# Shaping a minibinder against ZitR

The target is ZitR, a transcriptional regulator from Streptococcaceae. The site is a largely hydrophobic surface of helices and neighbouring loops, which a 70-residue minibinder meets with two helices.

Target sequence: MSLANQIDQFLGAIMQFAENKHEILLGECESNVKLTSTQEHILMILAAEVSTNARIAEQLKISPAAVTKALKKLQEQELIKSSRATNDERVVLWSLTEKAIPVAKEHAAHHEKTLSTYQELGDKFTDEEQKVISQFLSVLTEEFR

Starting binder: QEEEEEEEEEEASERVRMLKMLVSYLKIIMKIVKRRIKRTKDKKLKKALKAFYRFLKLLAEEIEKEIAAQ

Co-folded model of the target and the binder:
């Protein structure tokens, strides 16, 4: 995992801990759709490609159960829809609804800008220092979970 | 007027509040790290803690720039 991604996860963990609410969004997104960090990342994945639960879990490095829970909530909000793979009806594919497309685009653009800012911040440190920073971030992120 | 003002205040206040909360927690972590630096005898660990403290400070400054841009 890149340092930029670790900074994003760390700040997300702090916000979830501090607010004790799933309704608060990080970023510049419109307030009419409230998403958790996991839900935002799922929408960004699905904006890039139609995907399965297993692939999403692999990309986000979280349990399939956690992905299933987030997918159900997104489906209830009408932001994603399911379909069956053309070559195998047993495979469930998830995709964005029309309602979700502008939400996912806004989040993706903001996320990309945010990671770029974190990348520039990390570049102010040597490779050795970045490894140490990553170790401290990992420890603190676990404390806020 | 009341409806429009309320909506604008809620949107701006919520995002700014979230960003200020992040900075507040980062500063708490910085205080903890600063205390650990003073107590640490191990030169290698002390150097590592100083690098992390500087990182937290710069990160908080980036978020403060975002607050000012609102």
């Amino acid at each position: 995992m890149s340092l930029a991604n670790q900074i994003d996860q760390f700040l997300g963990a702090i916000m979830q801990f501090a607010e004790n609410k799933h309704e608060i969004l990080l970023g510049e997104c419109e307030s009419n759709v409230k998403l958790t960090s996991t839900q935002e990342h799922i929408l960004m994945i699905l904006a890039a490609e139609v995907s399965t639960n297993a692939r999403i879990a692999e990309q986000l490095k979280i349990s399939p159960a956690a992905v299933t829970k987030a997918l159900k909530k997104l489906q209830e909000q009408e932001l994603i829809k399911s379909s069956r793979a053309t070559n195998d009806e047993r495979v469930v594919l998830w995709s964005l609804t029309e309602k979700a497309i502008p939400v996912a685009k806004e989040h993706a653009a903001h996320h990309e800008k945010t990671l770029s800012t974190y990348q520039e911040l990390g570049d102010k440190f040597t490779d050795e220092e970045q490894k140490v920073i990553s170790q401290f971030l990992s420890v603190l992120t676990e404390e806020f979970r | 007027q009341e409806e429009e003002e309320e909506e604008e205040e809620e949107e701006a206040s919520e995002r700014v509040r979230m960003l200020k909360m992040l900075v507040s927690y980062l500063k708490i972590i910085m205080k903890i790290v600063k205390r650990r630096i003073k107590r640490t005898k191990d030169k290698k660990l002390k150097k590592a803690l100083k690098a992390f403290y500087r990182f937290l400070k710069l990160l908080a400054e980036e978020i403060e720039k975002e607050i000012a841009a609102q």

Every structure here, like every gain, loss or tie, is a computational estimate, not a measurement. Each mutant is made from and compared with the incumbent, the best design so far. Mutations always refer to the binder.

## The central hydrophobic surface

Could p.Met18Trp with p.Leu59Asp cost the binder some grip? Yes, the predicted grip loosens greatly, and no reliable pose emerges. Binder Met18 lay against target Met15, and binder Leu59 among target Ile7, Leu11, Tyr118 and Leu121. Burying aspartate there is probably costly, though the bulky tryptophan may contribute.

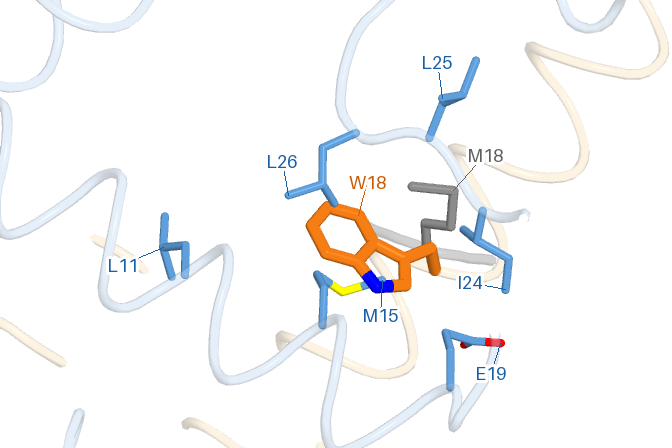
The p.Met18Trp site, overlaid on the earlier pose near target Met15, Glu19 and Ile24, with the old side chain gray, the new orange and target residues blue. In every panel, a dashed line is a polar contact in that particular model; the text goes by what most predictions agree on, which may be fewer bonds.

Does p.Met18Ala with p.Leu22Ala improve on the incumbent? No, predicted binding declines sharply, with no dependable placement. Binder Leu22 covered target Leu11, Ile14 and Met15, and two alanines probably leave too much of this patch bare.

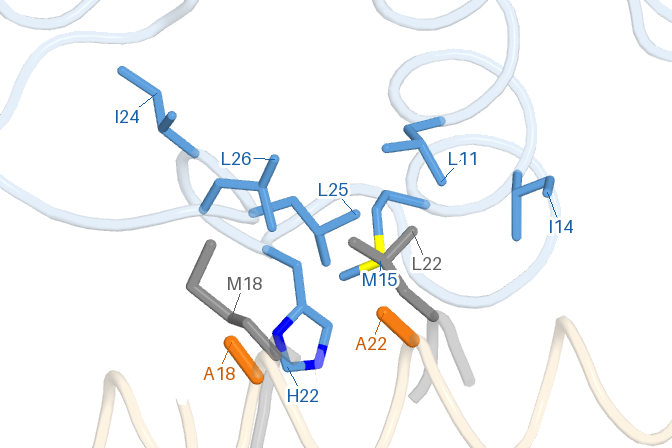
The p.Met18Ala and p.Leu22Ala sites with target Leu11, Ile14 and Met15.

Would dropping the p.Met18Leu, p.Arg54Phe and p.Leu59Phe mutant mean missing a better binder? No, it is predicted to bind far worse, and its position is uncertain. Binder Arg54 rested on target Phe125. All the replacements are hydrophobic, but a rigid ring may crowd the hollow that binder Leu59 occupied.

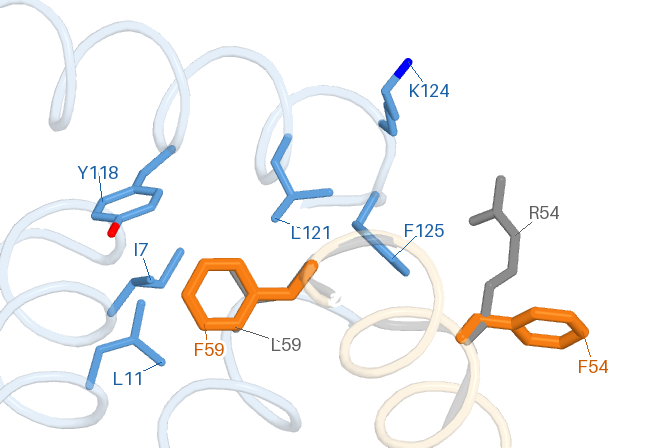
The p.Leu59Phe and p.Arg54Phe sites, overlaid on the earlier pose near target Tyr118, Leu121 and Phe125.

Do p.Ile29Met, p.Phe55Arg and p.Leu59Met together improve or spoil binding? They spoil it badly in the model, leaving no trustworthy pose. Binder Phe55 sat among target Ile7, Leu121, Phe125, Ile133 and Leu137, an oily setting that probably suits arginine poorly.

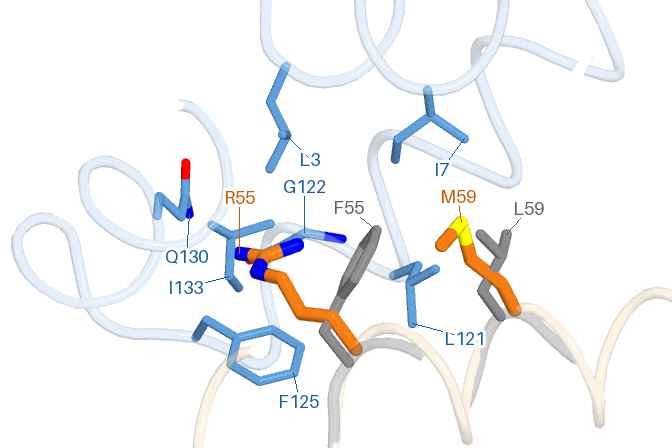
The p.Phe55Arg and p.Leu59Met sites, overlaid on the earlier pose near target Ile7, Phe125 and Ile133.

What is expected of p.Met18Leu, p.Ile29Thr and p.Leu59Asp? Binding is likely much impaired, and the complex cannot be modelled reliably. Binder Ile29 touched target Phe10, Leu140 and Phe144. Threonine and aspartate would bring polar groups into two greasy patches.

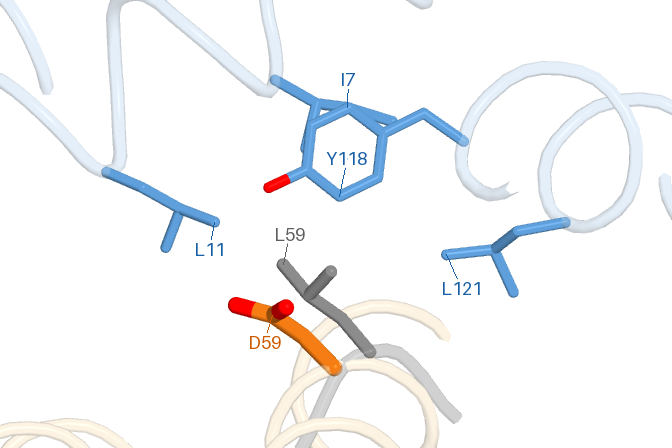
The p.Leu59Asp site, overlaid on the earlier pose near target Ile7, Leu11, Tyr118 and Leu121.

## Around target Phe136 and the adjoining helices

Does p.Ala48Asp with p.Phe52Leu weaken or strengthen the association? It strengthens it, by prediction, and becomes the incumbent. Binder residue 48 keeps target Val132 but loses Phe136, while residue 52 gives up target Leu137 and Leu140 and gains Val132. Farther away, binder Arg15 gains a hydrogen bond to the backbone of target Leu25, so the benefit may come from a resettling of the whole binder.

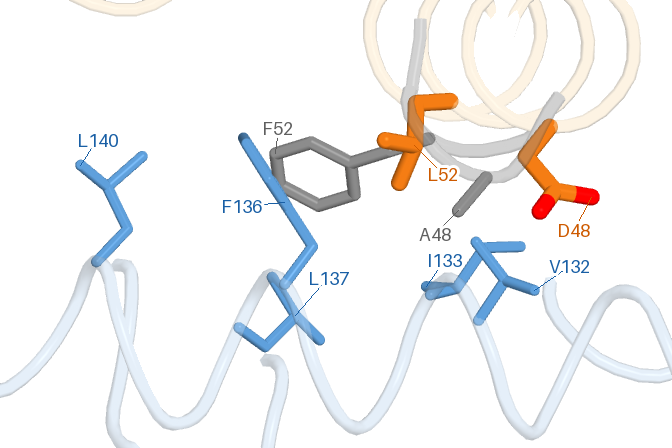
The p.Phe52Leu and p.Ala48Asp sites with target Val132, Ile133 and Phe136.

Could p.Glu5Thr, p.Tyr25Phe and p.Ile63Phe loosen the grip? Yes, the computed grip loosens greatly. Binder residue 5 makes no lasting contact either way, and residue 63 stays on target Leu11. Without its hydroxyl, binder residue 25 keeps target Ile14 and Phe144 but loses Phe17, which may be part of the cost.

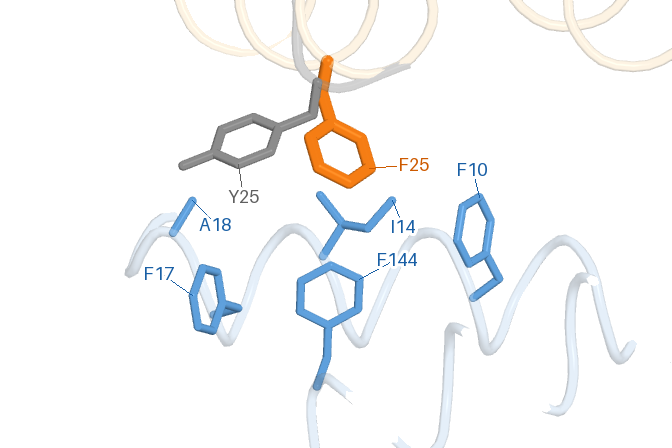
The p.Tyr25Phe site with target Ile14, Phe17 and Phe144.

Has binding improved in the mutant carrying p.Ala51Ile and p.Ile63Phe? Yes, predicted binding improves, and both mutations are carried forward. Binder Ala51 reached only target Glu129, whereas isoleucine adds Phe125, Val132 and Ile133. Binder Phe63 now extends beyond target Leu11 to Ile24, Leu26 and Tyr118. Both larger side chains appear to fill spare hydrophobic space.

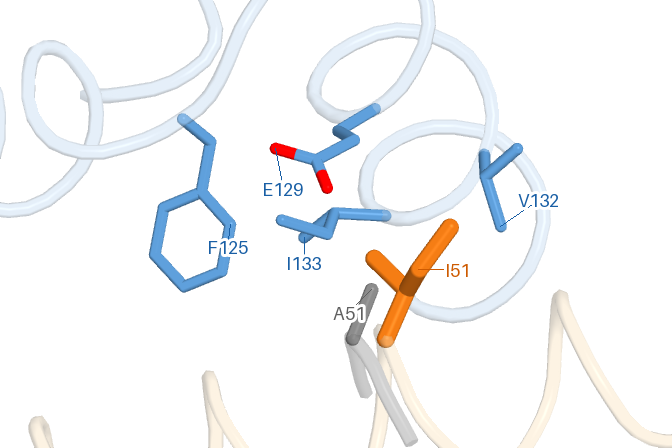
The p.Ala51Ile site with target Phe125, Glu129, Val132 and Ile133.

## The loop near target Lys21 and the surface beside it

Would setting aside the p.Met18Asp, p.Leu19Val and p.Leu59Ile mutant mean missing a better binder? Yes, it is predicted to bind better and becomes the incumbent. Binder residue 18, lately against target Asn20 and His22, now forms a salt bridge with Lys21, which may outweigh repulsion from nearby Glu19. Binder Val19 only grazes target Ile24, and binder Ile59 keeps target Ile7 and Leu11 but loses Leu121.

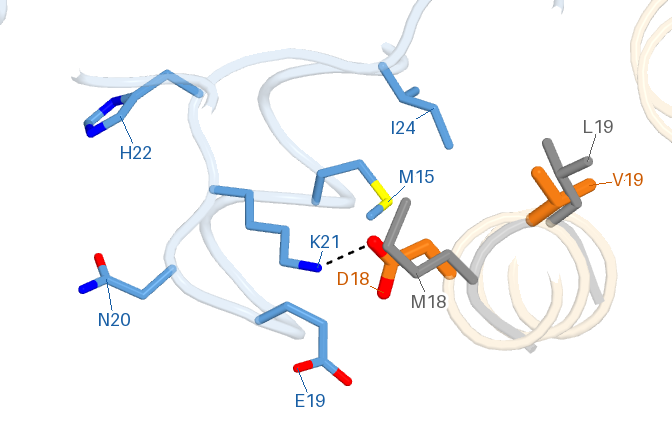
The p.Met18Asp and p.Leu19Val sites with target Glu19, Lys21 and Ile24.

Does p.Arg15Lys with p.Ile59Leu tend to improve or spoil binding? The model says it spoils it. Binder Leu59 regains target Tyr118 and Leu121, but binder residue 15 trades its backbone hydrogen bond from target Leu25 to Gly27 and stops packing against Gly27 and Glu28. Arginine's broad tip may suit this loop better.

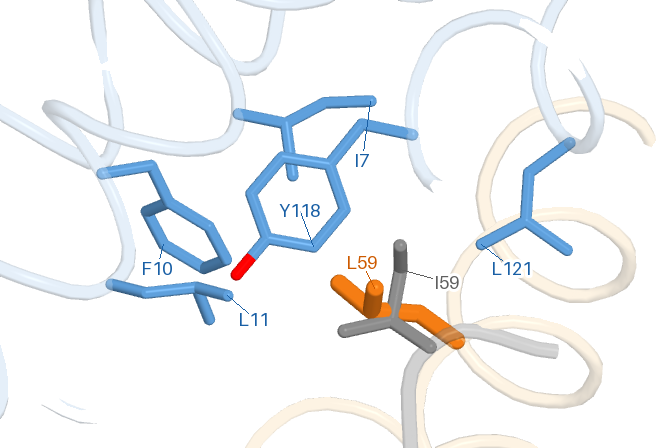
The p.Ile59Leu site with target Ile7, Leu11, Tyr118 and Leu121.

What is the expected outcome of p.Ile29Glu with p.Glu66Val? Binding is likely much impaired. Binder Val66 sheds a repulsion from target Glu28 but scarcely reaches Leu25. Binder Glu29 loses target Phe10 and approaches the like-charged Glu143, a plausible penalty, and the salt bridge to target Lys21 disappears.

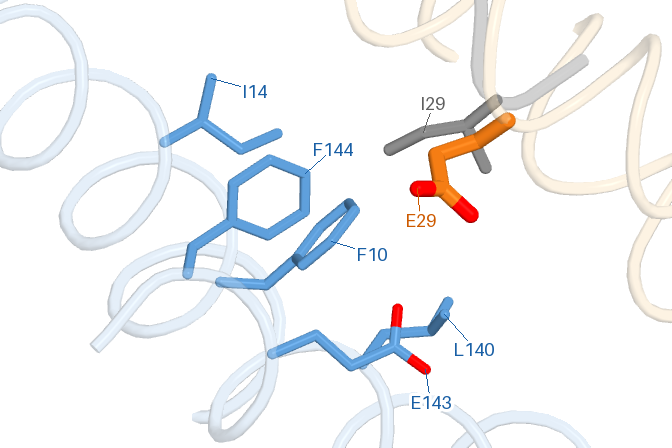
The p.Ile29Glu site with target Phe10, Glu143 and Phe144.

Do p.Arg15Gln, p.Leu22Trp and p.Tyr25Phe weaken or strengthen the association? They weaken it severely in the prediction, and no convincing pose remains. Tryptophan may be too large where binder Leu22 fitted among target Leu11, Ile14, Met15 and Ile24, though the other mutations could also disturb the first helix's hold.

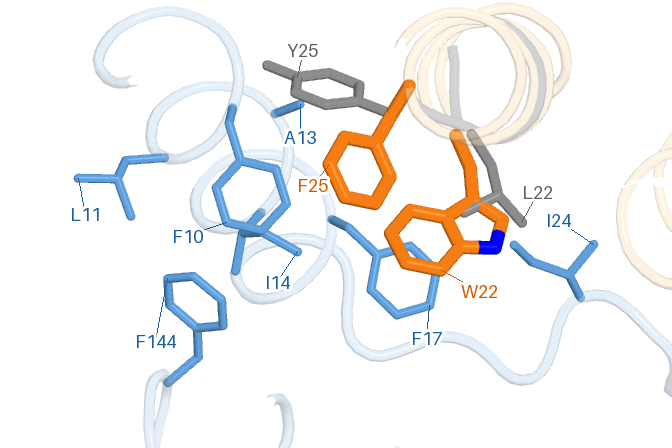
The p.Leu22Trp and p.Tyr25Phe sites with target Leu11, Ile14 and Phe17.

## The rim and its hydrophobic neighbours

Could p.Leu49Phe with p.Glu62Asp cost some grip? Yes, the modelled grip loosens. Binder residue 49 touches target Phe136 before and after. Binder Glu62 leaned on target Leu121, which the shorter aspartate only brushes, so lost reach may matter.

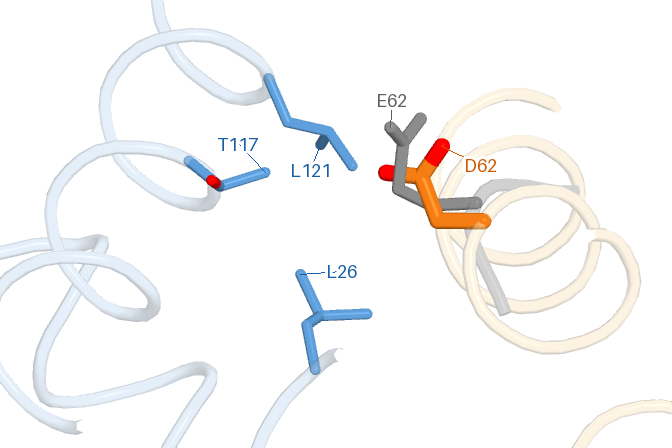
The p.Glu62Asp site with target Leu26, Thr117 and Leu121.

Does p.Asp18Tyr with p.Phe63Met bind better than the incumbent? No, predicted binding declines steeply. Binder Tyr18 touches target Met15, Glu19 and His22 but cannot keep the salt bridge to Lys21. Binder Met63 hardly engages the target, where phenylalanine covered Leu11, Ile24 and Leu26. Either loss could be responsible.

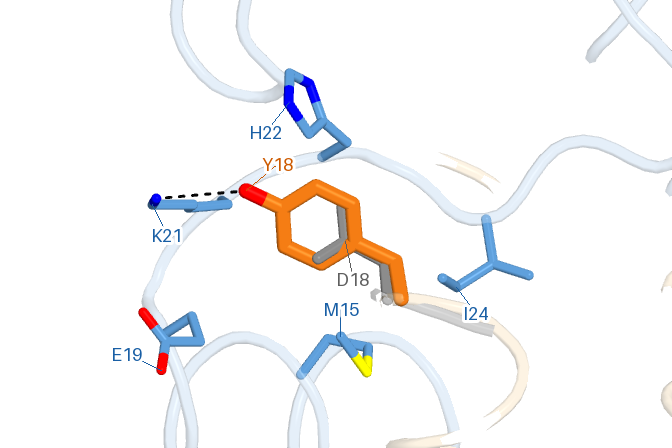
The p.Asp18Tyr site with target Met15, Glu19, Lys21 and His22.

Would discarding p.Arg54Ile with p.Glu66Asn mean losing a better binder? No, computed binding declines. Binder Asn66 escapes repulsion from target Glu28 and rests on Leu26. Binder Ile54 keeps target Phe125 but forfeits arginine's salt bridge to Glu129, and the bridge to target Lys21 goes too, which may outweigh the relief.

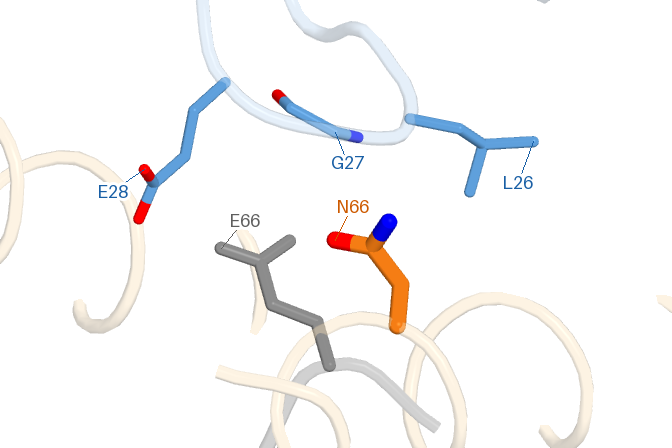
The p.Glu66Asn site with target Leu26, Gly27 and Glu28.

Do p.Leu22Ala, p.Tyr25Met and p.Ile59Leu help or harm binding? They are predicted to harm it. Binder Met25 retains tyrosine's partners, and binder Leu59 adds target Tyr118. Binder Ala22, however, loses target Leu11 and only skims Ile14, Met15 and Ile24, probably leaving a gap.

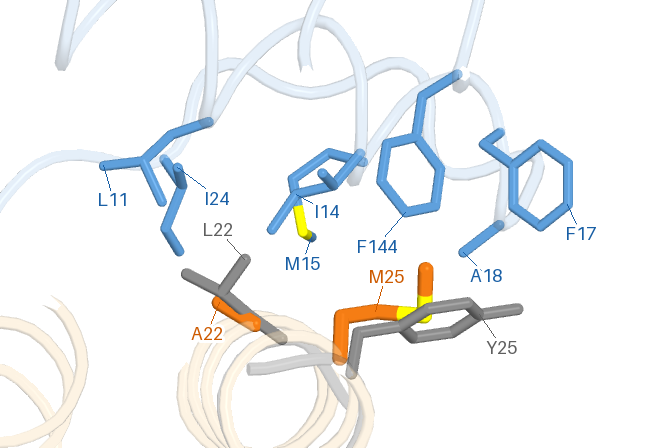
The p.Tyr25Met and p.Leu22Ala sites with target Ile14, Met15 and Phe17.

What is expected of p.Val19Leu, p.Lys47Arg and p.Glu62Ile? Binding is likely much impaired. Binder residue 19 still only grazes target Ile24, residue 47 remains without a steady partner, and residue 62 adds target Leu26 to Leu121. These contacts do not explain so large a fall.

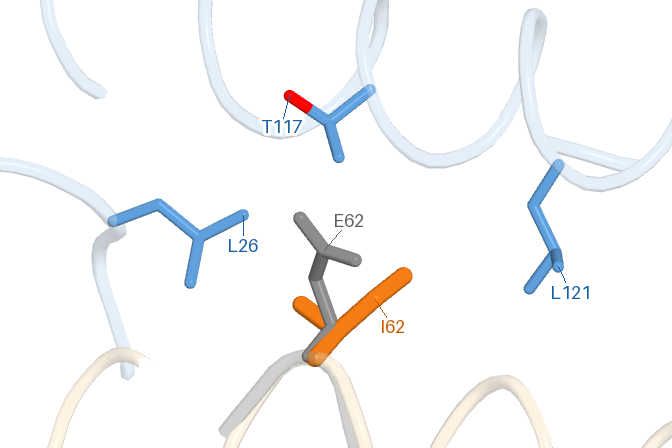
The p.Glu62Ile site with target Leu26, Thr117 and Leu121.

Does p.Leu52Phe with p.Leu58Met weaken or strengthen the association? Neither, by prediction, so the incumbent stays. Binder Phe52 adds target Ile133 and Leu137 to Phe136 and Leu140, and binder Met58 adds target Leu121 and Lys124 to Phe125. Wider contact brings no evident advantage here.

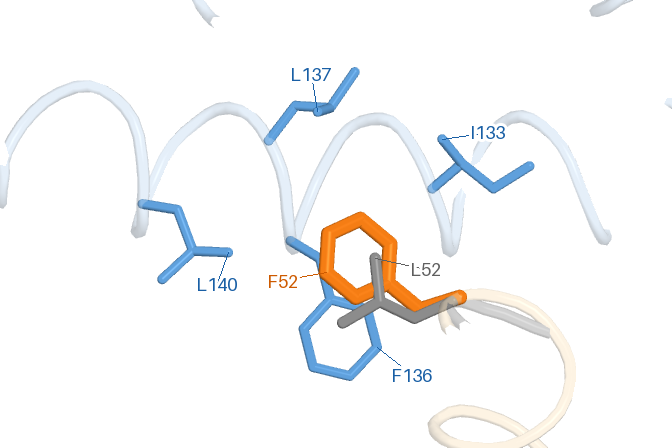
The p.Leu52Phe site with target Ile133, Phe136, Leu137 and Leu140.

Could p.Phe55Leu with p.Ile59Leu cost some grip? Yes, the predicted grip loosens. Binder Leu55 keeps target Ile7, Phe125, Ile133 and Leu137 but may fill the pocket less fully, while binder residue 59 exchanges target Leu11 for Tyr118.

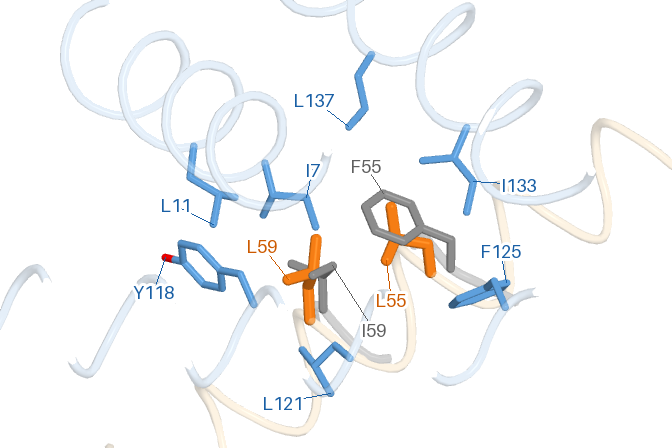
The p.Phe55Leu and p.Ile59Leu sites with target Ile7, Leu11, Tyr118 and Phe125.

## The whole interface

The best design carries p.Met18Asp, p.Leu19Val, p.Ala48Asp, p.Ala51Ile, p.Phe52Leu, p.Leu59Ile and p.Ile63Phe. It is predicted to bind far better than the start, with a confidently modelled interface.

Its sequence: QEEEEEEEEEEASERVRDVKMLVSYLKIIMKIVKRRIKRTKDKKLKKDLKILYRFLKLIAEEFEKEIAAQ

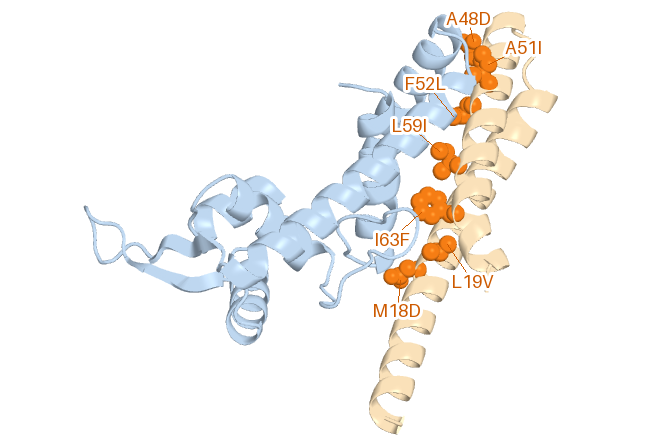
The final complex, with the target pale blue, the binder pale orange and side chains that differ from the start as orange spheres.

Every mutant combines mutations, so preferences at single positions are inferences. On the binder's first helix, the predictions favor Leu22, Tyr25, Leu26 and Ile29 covering target Phe10, Leu11, Ile14, Phe17 and Phe144. On the second, they favor Ile51 and Phe55 by target Phe125 and Ile133, leucine or phenylalanine at 52, a branched aliphatic residue at 59 against target Ile7 and Leu11, and Phe63 reaching target Ile24 and Leu26.

At the rim, they favor binder Asp18 paired with target Lys21, binder Arg54 with target Glu129, and binder Arg15 bonded to the target's loop backbone. They argue against charge at binder positions 29, 55 and 59, against much smaller or larger side chains at 22, and against adding hydrophobic contact at the expense of these polar pairings.